User: The target is an HTH araC/xylS-type domain-containing protein from Hydrocarboniphaga effusa.

Target sequence: MNRLDGDPGASVAASRRASGTSLRMLEARAFIEAHFTHPITPTRIARHVGLATPLLNREFQRAFGESPRQVLMNCRMRAAHDRLADGTPTTEVALQVGYHSDRTFAADYRKWLSAAQ

Starting nanobody sequence: QVQLQESGGGSVQAGGSLTLSCAASGYPVSSFTVGWFRQAPGKENEGVAAILAGSDYTTYADSVKGRFTISRDNAKDTVYLRMNSLKPEDTAIYYCASVLYIGGRPLDEIYWGQGTQVTVSS

Predicted starting complex, target first:
Amino acid sequence: MNRLDGDPGASVAASRRASGTSLRMLEARAFIEAHFTHPITPTRIARHVGLATPLLNREFQRAFGESPRQVLMNCRMRAAHDRLADGTPTTEVALQVGYHSDRTFAADYRKWLSAAQ
Amino acid sequence: QVQLQESGGGSVQAGGSLTLSCAASGYPVSSFTVGWFRQAPGKENEGVAAILAGSDYTTYADSVKGRFTISRDNAKDTVYLRMNSLKPEDTAIYYCASVLYIGGRPLDEIYWGQGTQVTVSS
């Protein structure tokens, strides 16, 4: 008698593991949204949610269609856009949203604006 | 030991409202990142909403944003999912799942309840 495939207990366990992975992906996204002004990396995000970095990157892309770095950039650019609209000088905005280089910030912001249209 | 218990499911007509509860025991509910998930017949499990351990940060699936609200009541050790403007496609078994954080680090174990049925008729 073989019960390895089609076992109801195995199906429940797989569903529970999928729920845990999904919960960690939602938490990872929330972590990025809460901390985007700091120098966070995929490794730091993975550590926060208790996953290996390659697994985070793979599952995050599958869950959201974007990488953790893409979500981070979008958070930074949206915040930058709002602050520039409020009159904050560009050099100050770049630092406030987590950039070290004004040149890099300006290039990324221009690209982001072009894609947002 | 950690246990989660869902309640608040039931039947309602389209456009109606329900509030689900996930009561936690063993640790203060603020020590848990809690998510609500749902599974409809013939569909894959879907994450609906989550609230982070030790914070007020929340996130929602696009399909429920603006209609559902997740919240936490630390005095009652309970997480709530208030569901408004319900649609027939919201019909599913809803269950909560959680990850316990100690010292800022998540434990490996996922805790979850047994599920509660929500049925929305047109």

Model: All structures and binding outcomes discussed here are computed predictions, not measurements.

User: What does L52W, in the binder's CDR2, do?

Model: It is predicted to destabilize the complex severely. L52 rests against target E27 and A30, whereas the tryptophan variant cannot be placed reliably. The indole may be too bulky to sit against this helix.

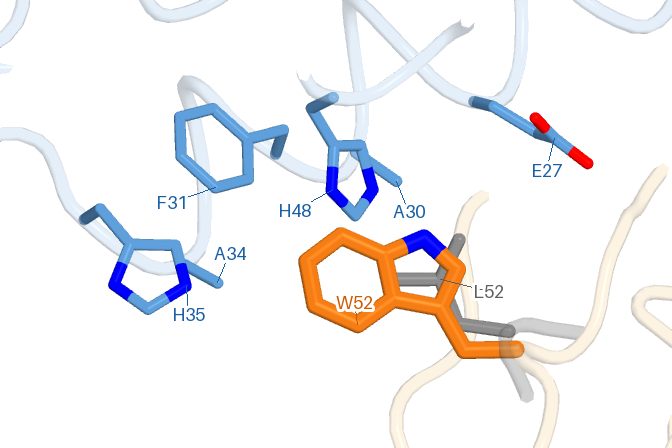
L52W near target E27, A30 and H48, with the old side chain gray, the new one orange and target residues blue. The close-ups each come from a single predicted structure, whose polar contacts are dashed; a bond that most other predictions lack is treated as absent in the text.

User: How about A50Y in CDR2 with S98L in CDR3?

Model: The pair underperforms the starting design in silico. Binder A50 lies against target L26, and S98 grazes target L23. With both enlarged, the binding mode becomes uncertain, perhaps through crowding at either site.

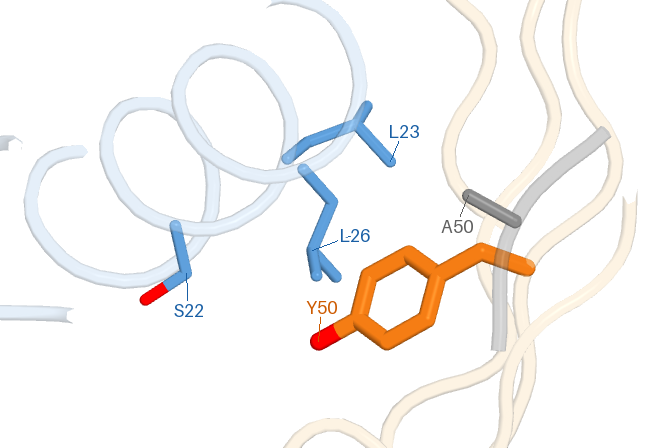
A50Y beside target S22, L23 and L26.

User: And Y101R with I110V, both in CDR3?

Model: Together they are predicted to stabilize the complex, and this variant becomes the incumbent. Y101 hydrogen-bonds to target E27 and the backbone of target H48. Arginine forms a salt bridge with E27, keeps the backbone bond and adds hydrogen bonding to H48, so a positive charge plausibly suits this acidic spot. Binder 110 trades packing against target G20 for light contact with L23 and R24.

Elsewhere, binder T59 gains contact with target A30 and E33, and the binder's L107 backbone bonds to target R24, while binder Y95 loses its bond to target S19. Neither mutation can be credited alone.

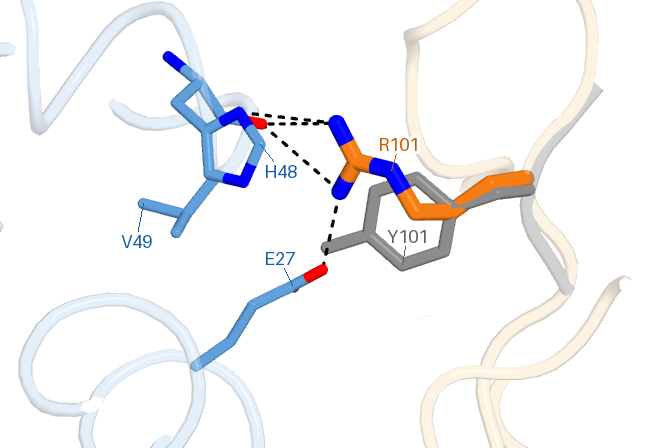
Y101R with target E27, H48 and V49.

User: What happens with S98R and V110L in the incumbent's CDR3?

Model: This trial underperforms badly in silico. Binder S98 and V110 both skim target L23, with V110 also near target R24, and the variant has no dependable placement. An arginine at 98 may fit poorly beside hydrophobic L23, though the mutations are not separated.

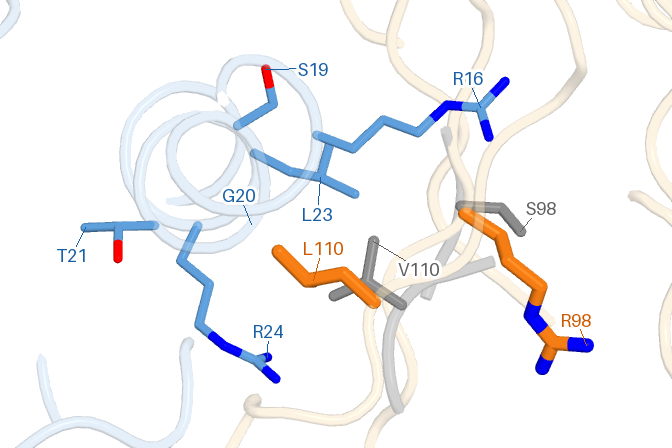
S98R and V110L laid onto the earlier design's pose, near target G20, L23 and R24.

User: What about Y57A in CDR2?

Model: It outperforms the incumbent in silico and is carried forward. The tyrosine ring leans on target A34, which alanine only brushes. The ring is apparently dispensable, but the contacts do not explain the gain.

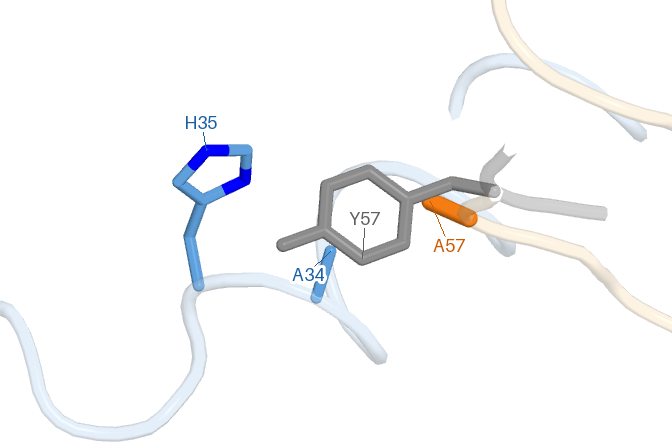
Y57A near target A34 and H35.

User: How do V99L and V110L, in CDR3, fare?

Model: Predicted stability is essentially unchanged, so the incumbent stays. Leucine at 99 extends valine's contact with target L23 to R24, while either residue at 110 now meets target G20. The pose shifts: binder D108 swaps its backbone hydrogen bond to target R24 for a salt bridge, and binder R101 loses its bond to the target's H48 backbone. These changes may cancel. Tolerance of V110L here also points toward S98R as the earlier problem.

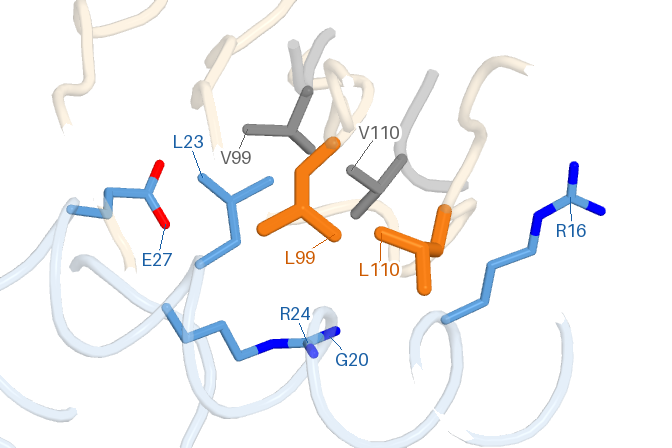
V99L and V110L with target G20, L23, R24 and E27.

User: What follows from A57S and T59I in CDR2?

Model: They are predicted to destabilize the complex greatly. T59 sits against target L26 and A30 and hydrogen-bonds to target R29 and E33. Isoleucine has no hydroxyl and retains only L26, while S57 finds no lasting partner. The binder shifts, gaining contacts with target S19 and R24, but its Y60 backbone lets go of R29 and its F37 leaves L26. Losing the polar network around 59 is a likely contributor.

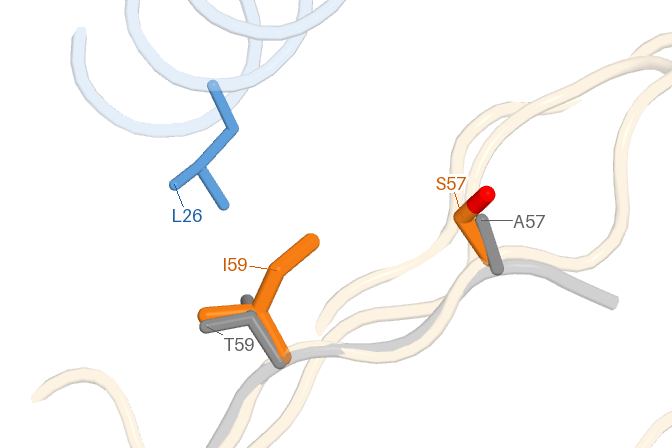
A57S and T59I near target L26, with the old binder laid onto the new pose.

User: And T33F in CDR1?

Model: In silico, it underperforms by a wide margin. T33 both touches and hydrogen-bonds to target E27. Phenylalanine spreads across target L23, L26 and E27 but cannot make that bond, and binder L52 and T59 lose contact with E27 and L26, respectively. Extra hydrophobic surface seems a poor exchange for a small polar partner to the glutamate.

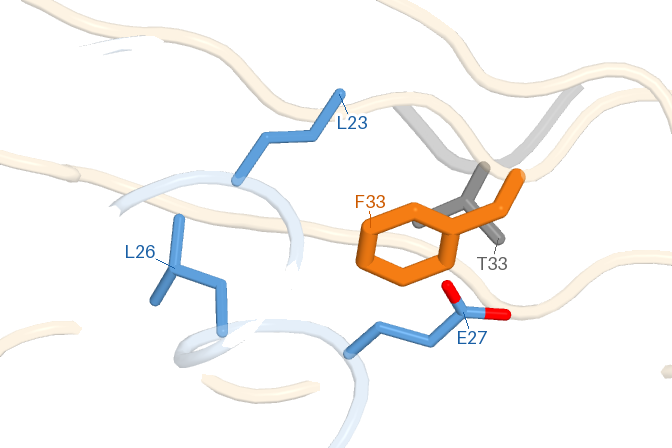
T33F against target L23, L26 and E27.

User: What about V34Q in CDR1 with R101S in CDR3?

Model: Strong destabilization is predicted, and the variant's position is unresolved. Binder V34 only grazes target L23, whereas R101 engages target E27 and H48. Short, neutral serine cannot replace that salt bridge, although V34Q may also contribute.

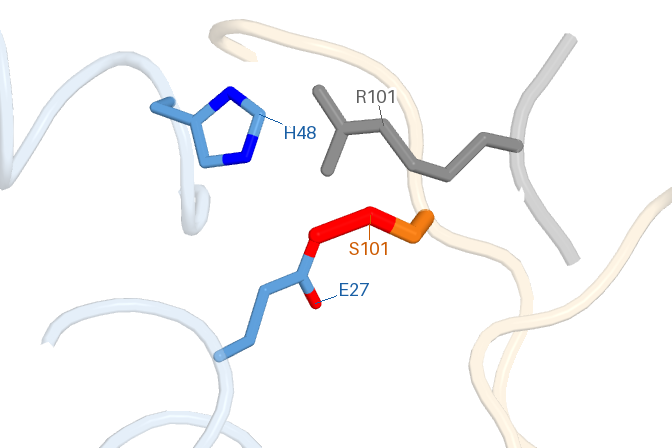
R101S with target E27 and H48.

User: How does T33K in CDR1 do alongside P106Y in CDR3?

Model: The combination greatly underperforms in silico. It replaces the threonine bonded to target E27 and the proline resting on target V49, and no trustworthy arrangement emerges. Lysine could complement E27 in charge, but either new side chain may be too large for its site.

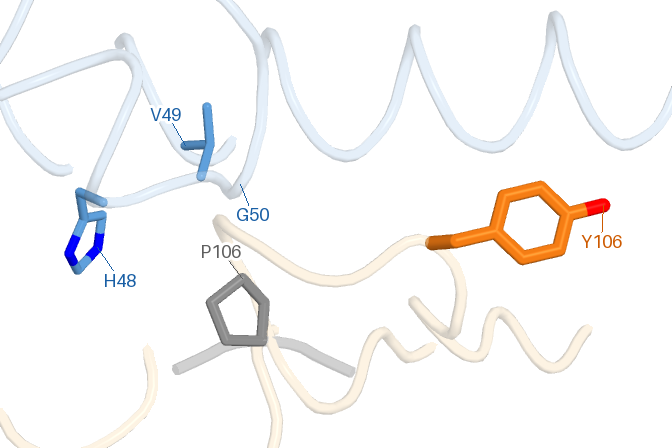
P106Y laid onto the earlier design's pose, near target H48, V49 and G50.

User: What is the effect of L52H and A57S in CDR2?

Model: They are predicted to destabilize the complex sharply. L52 fits against target E27 and A30, and A57 lightly meets target A34. Both replacements are more polar, which may suit this helix face poorly, but the modelled complex is too uncertain to show how.

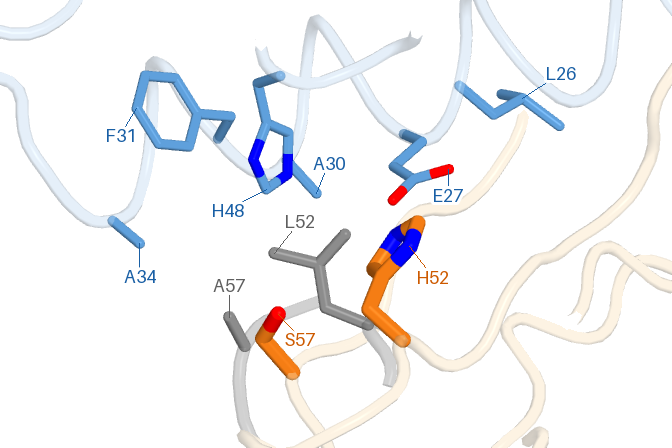
L52H and A57S near target E27, A30 and A34.

User: What comes of G35L in CDR1 with S98W in CDR3?

Model: A major loss of complex stability is predicted. Binder G35 and S98 are both small and only just reach target L23, and the variant settles into no clear pose. There may be too little room beside L23 for one or both of the larger side chains.

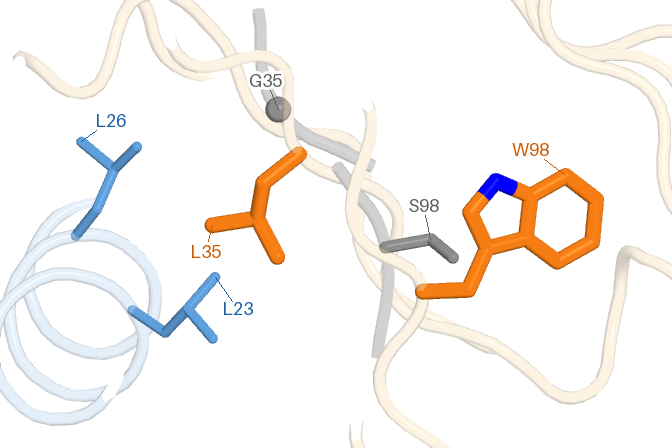
G35L and S98W near target L23 and L26.

User: And T59N in CDR2 with R101M in CDR3?

Model: This variant underperforms heavily in silico, without a well-defined binding mode. Methionine lacks the charge and donors that R101 offers target E27 and H48. Asparagine stays polar but may not reproduce T59's fit with target L26, R29, A30 and E33. Either loss could matter.

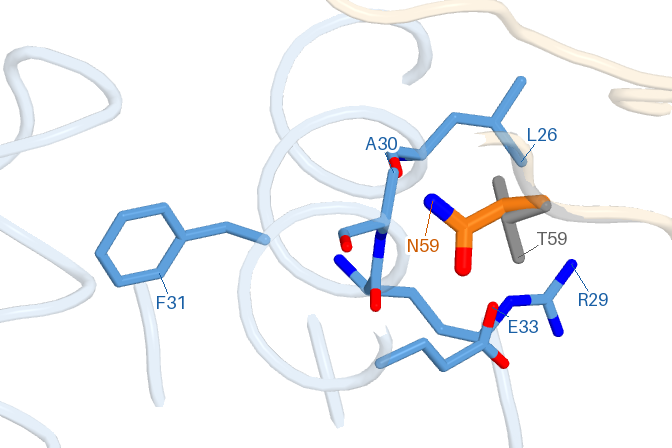
T59N laid onto the earlier design's pose, near target L26, R29, A30 and E33.

User: What about L52M in CDR2 with R101K in CDR3?

Model: The pair is predicted to destabilize the complex markedly. Methionine keeps target A30 but trades E27 for H48. Lysine preserves the salt bridge to target E27 yet loses arginine's hydrogen bonds to H48. Keeping the charge at 101 is therefore not enough in this combination.

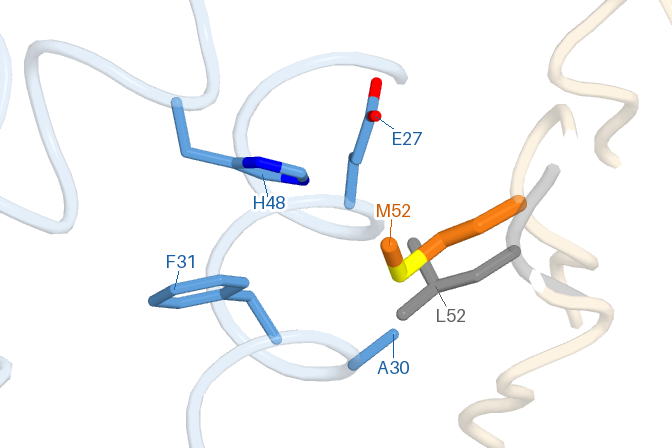
L52M among target E27, A30, F31 and H48.

User: How do V34M in CDR1 and V99R in CDR3 fare?

Model: They outperform the incumbent in silico, and both are kept. Binder 34 still only skims target L23. At 99, valine's packing against L23 gives way to an arginine that lies along target R24, forms a salt bridge with target E27 and hydrogen-bonds to the target's V49 backbone. These gains plausibly outweigh repulsion from R24, though M34 may contribute too.

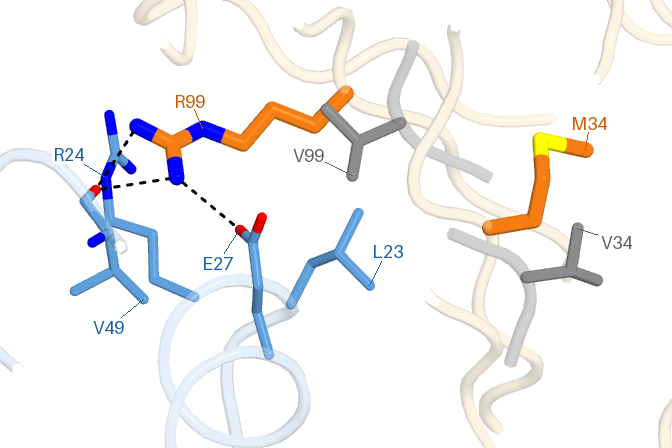
V34M and V99R with target L23, R24, E27 and V49.

User: What happens with L52F and T59S in CDR2?

Model: A large destabilization is predicted. Phenylalanine adds target L26 to leucine's contacts with E27 and A30. Serine keeps threonine's bond to target R29 but gives up L26, A30 and E33. Binder R99 gains target L23, while binder F37 loses target S22. Either mutation could be responsible.

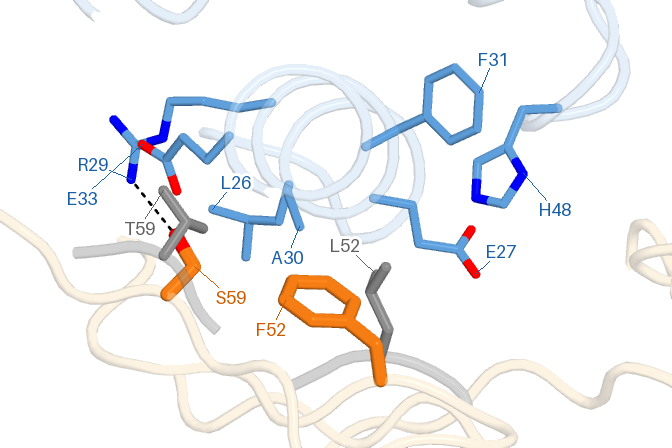
L52F and T59S near target L26, R29, A30 and E33.

User: And L52F alone?

Model: It also underperforms severely in silico. The ring again reaches target L26, E27 and A30, but hydrogen bonds vanish between binder T59 and target R29, and between binder R101 and target H48. Bulk at 52 seems to disturb neighboring polar contacts, even without T59S.

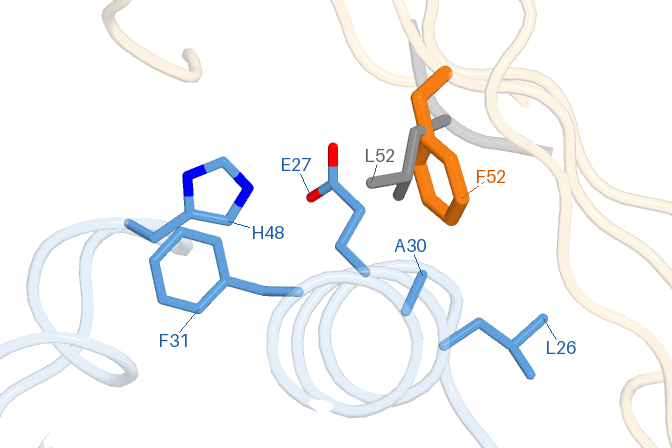
L52F with target L26, E27, A30 and H48.

User: What about G35A in CDR1 with R99G in CDR3?

Model: These are predicted to destabilize the complex substantially. Alanine adds only a glancing contact with target L26. Glycine at 99 gives up target R24, E27 and V49 and merely brushes L23. The pose shifts, and the binder's D108 backbone loses its bond to R24. This fits an important role for R99 without isolating it.

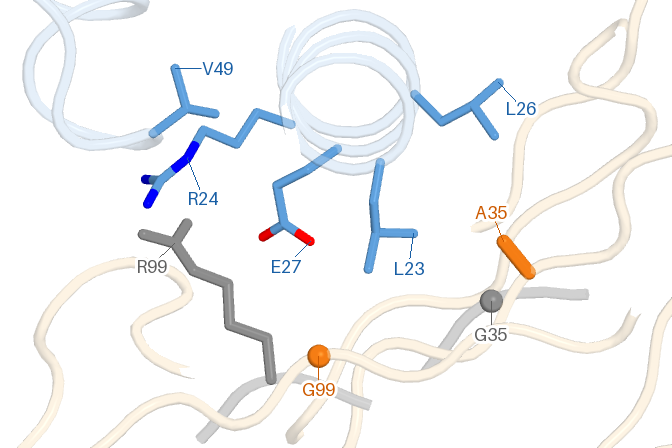
G35A and R99G near target L23, R24, E27 and V49.

User: Which design is best overall?

Model: The incumbent carrying V34M, Y57A, V99R, Y101R and I110V, which far outperforms the start in silico.

Final sequence: QVQLQESGGGSVQAGGSLTLSCAASGYPVSSFTMGWFRQAPGKENEGVAAILAGSDATTYADSVKGRFTISRDNAKDTVYLRMNSLKPEDTAIYYCASRLRIGGRPLDEVYWGQGTQVTVSS

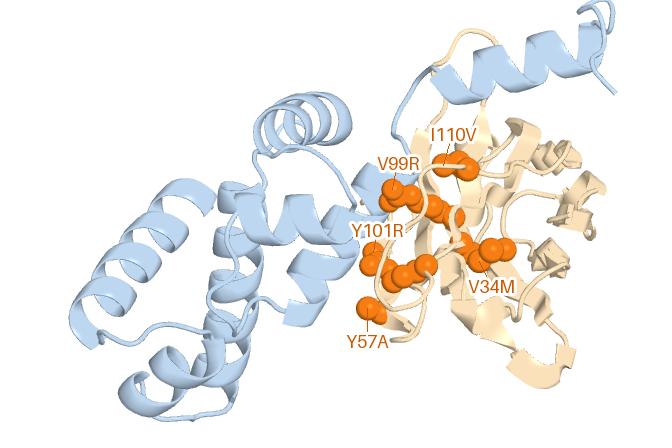
The final complex, with the target pale blue, the binder pale orange and side chains that differ from the start as orange spheres.

User: What does this target want from a binder?

Model: The predictions favor surrounding target E27 with a small hydrogen-bonding threonine at binder 33 and arginines at 99 and 101, which also reach target V49 and H48. They favor leucine at 52 against target E27 and A30, and threonine at 59, combining packing with hydrogen bonds to target R29 and E33. Binder F37 and A50 cover the hydrophobic patch around target L26, P106 meets target V49, and acidic D108 pairs with target R24. Alanine is preferred over tyrosine at 57.

They disfavor aromatic residues at binder 33 and 52. Less certainly, because the remaining mutations come in pairs, they also disfavor enlarging 35, 50 or 98 and replacing T59, R99 or R101.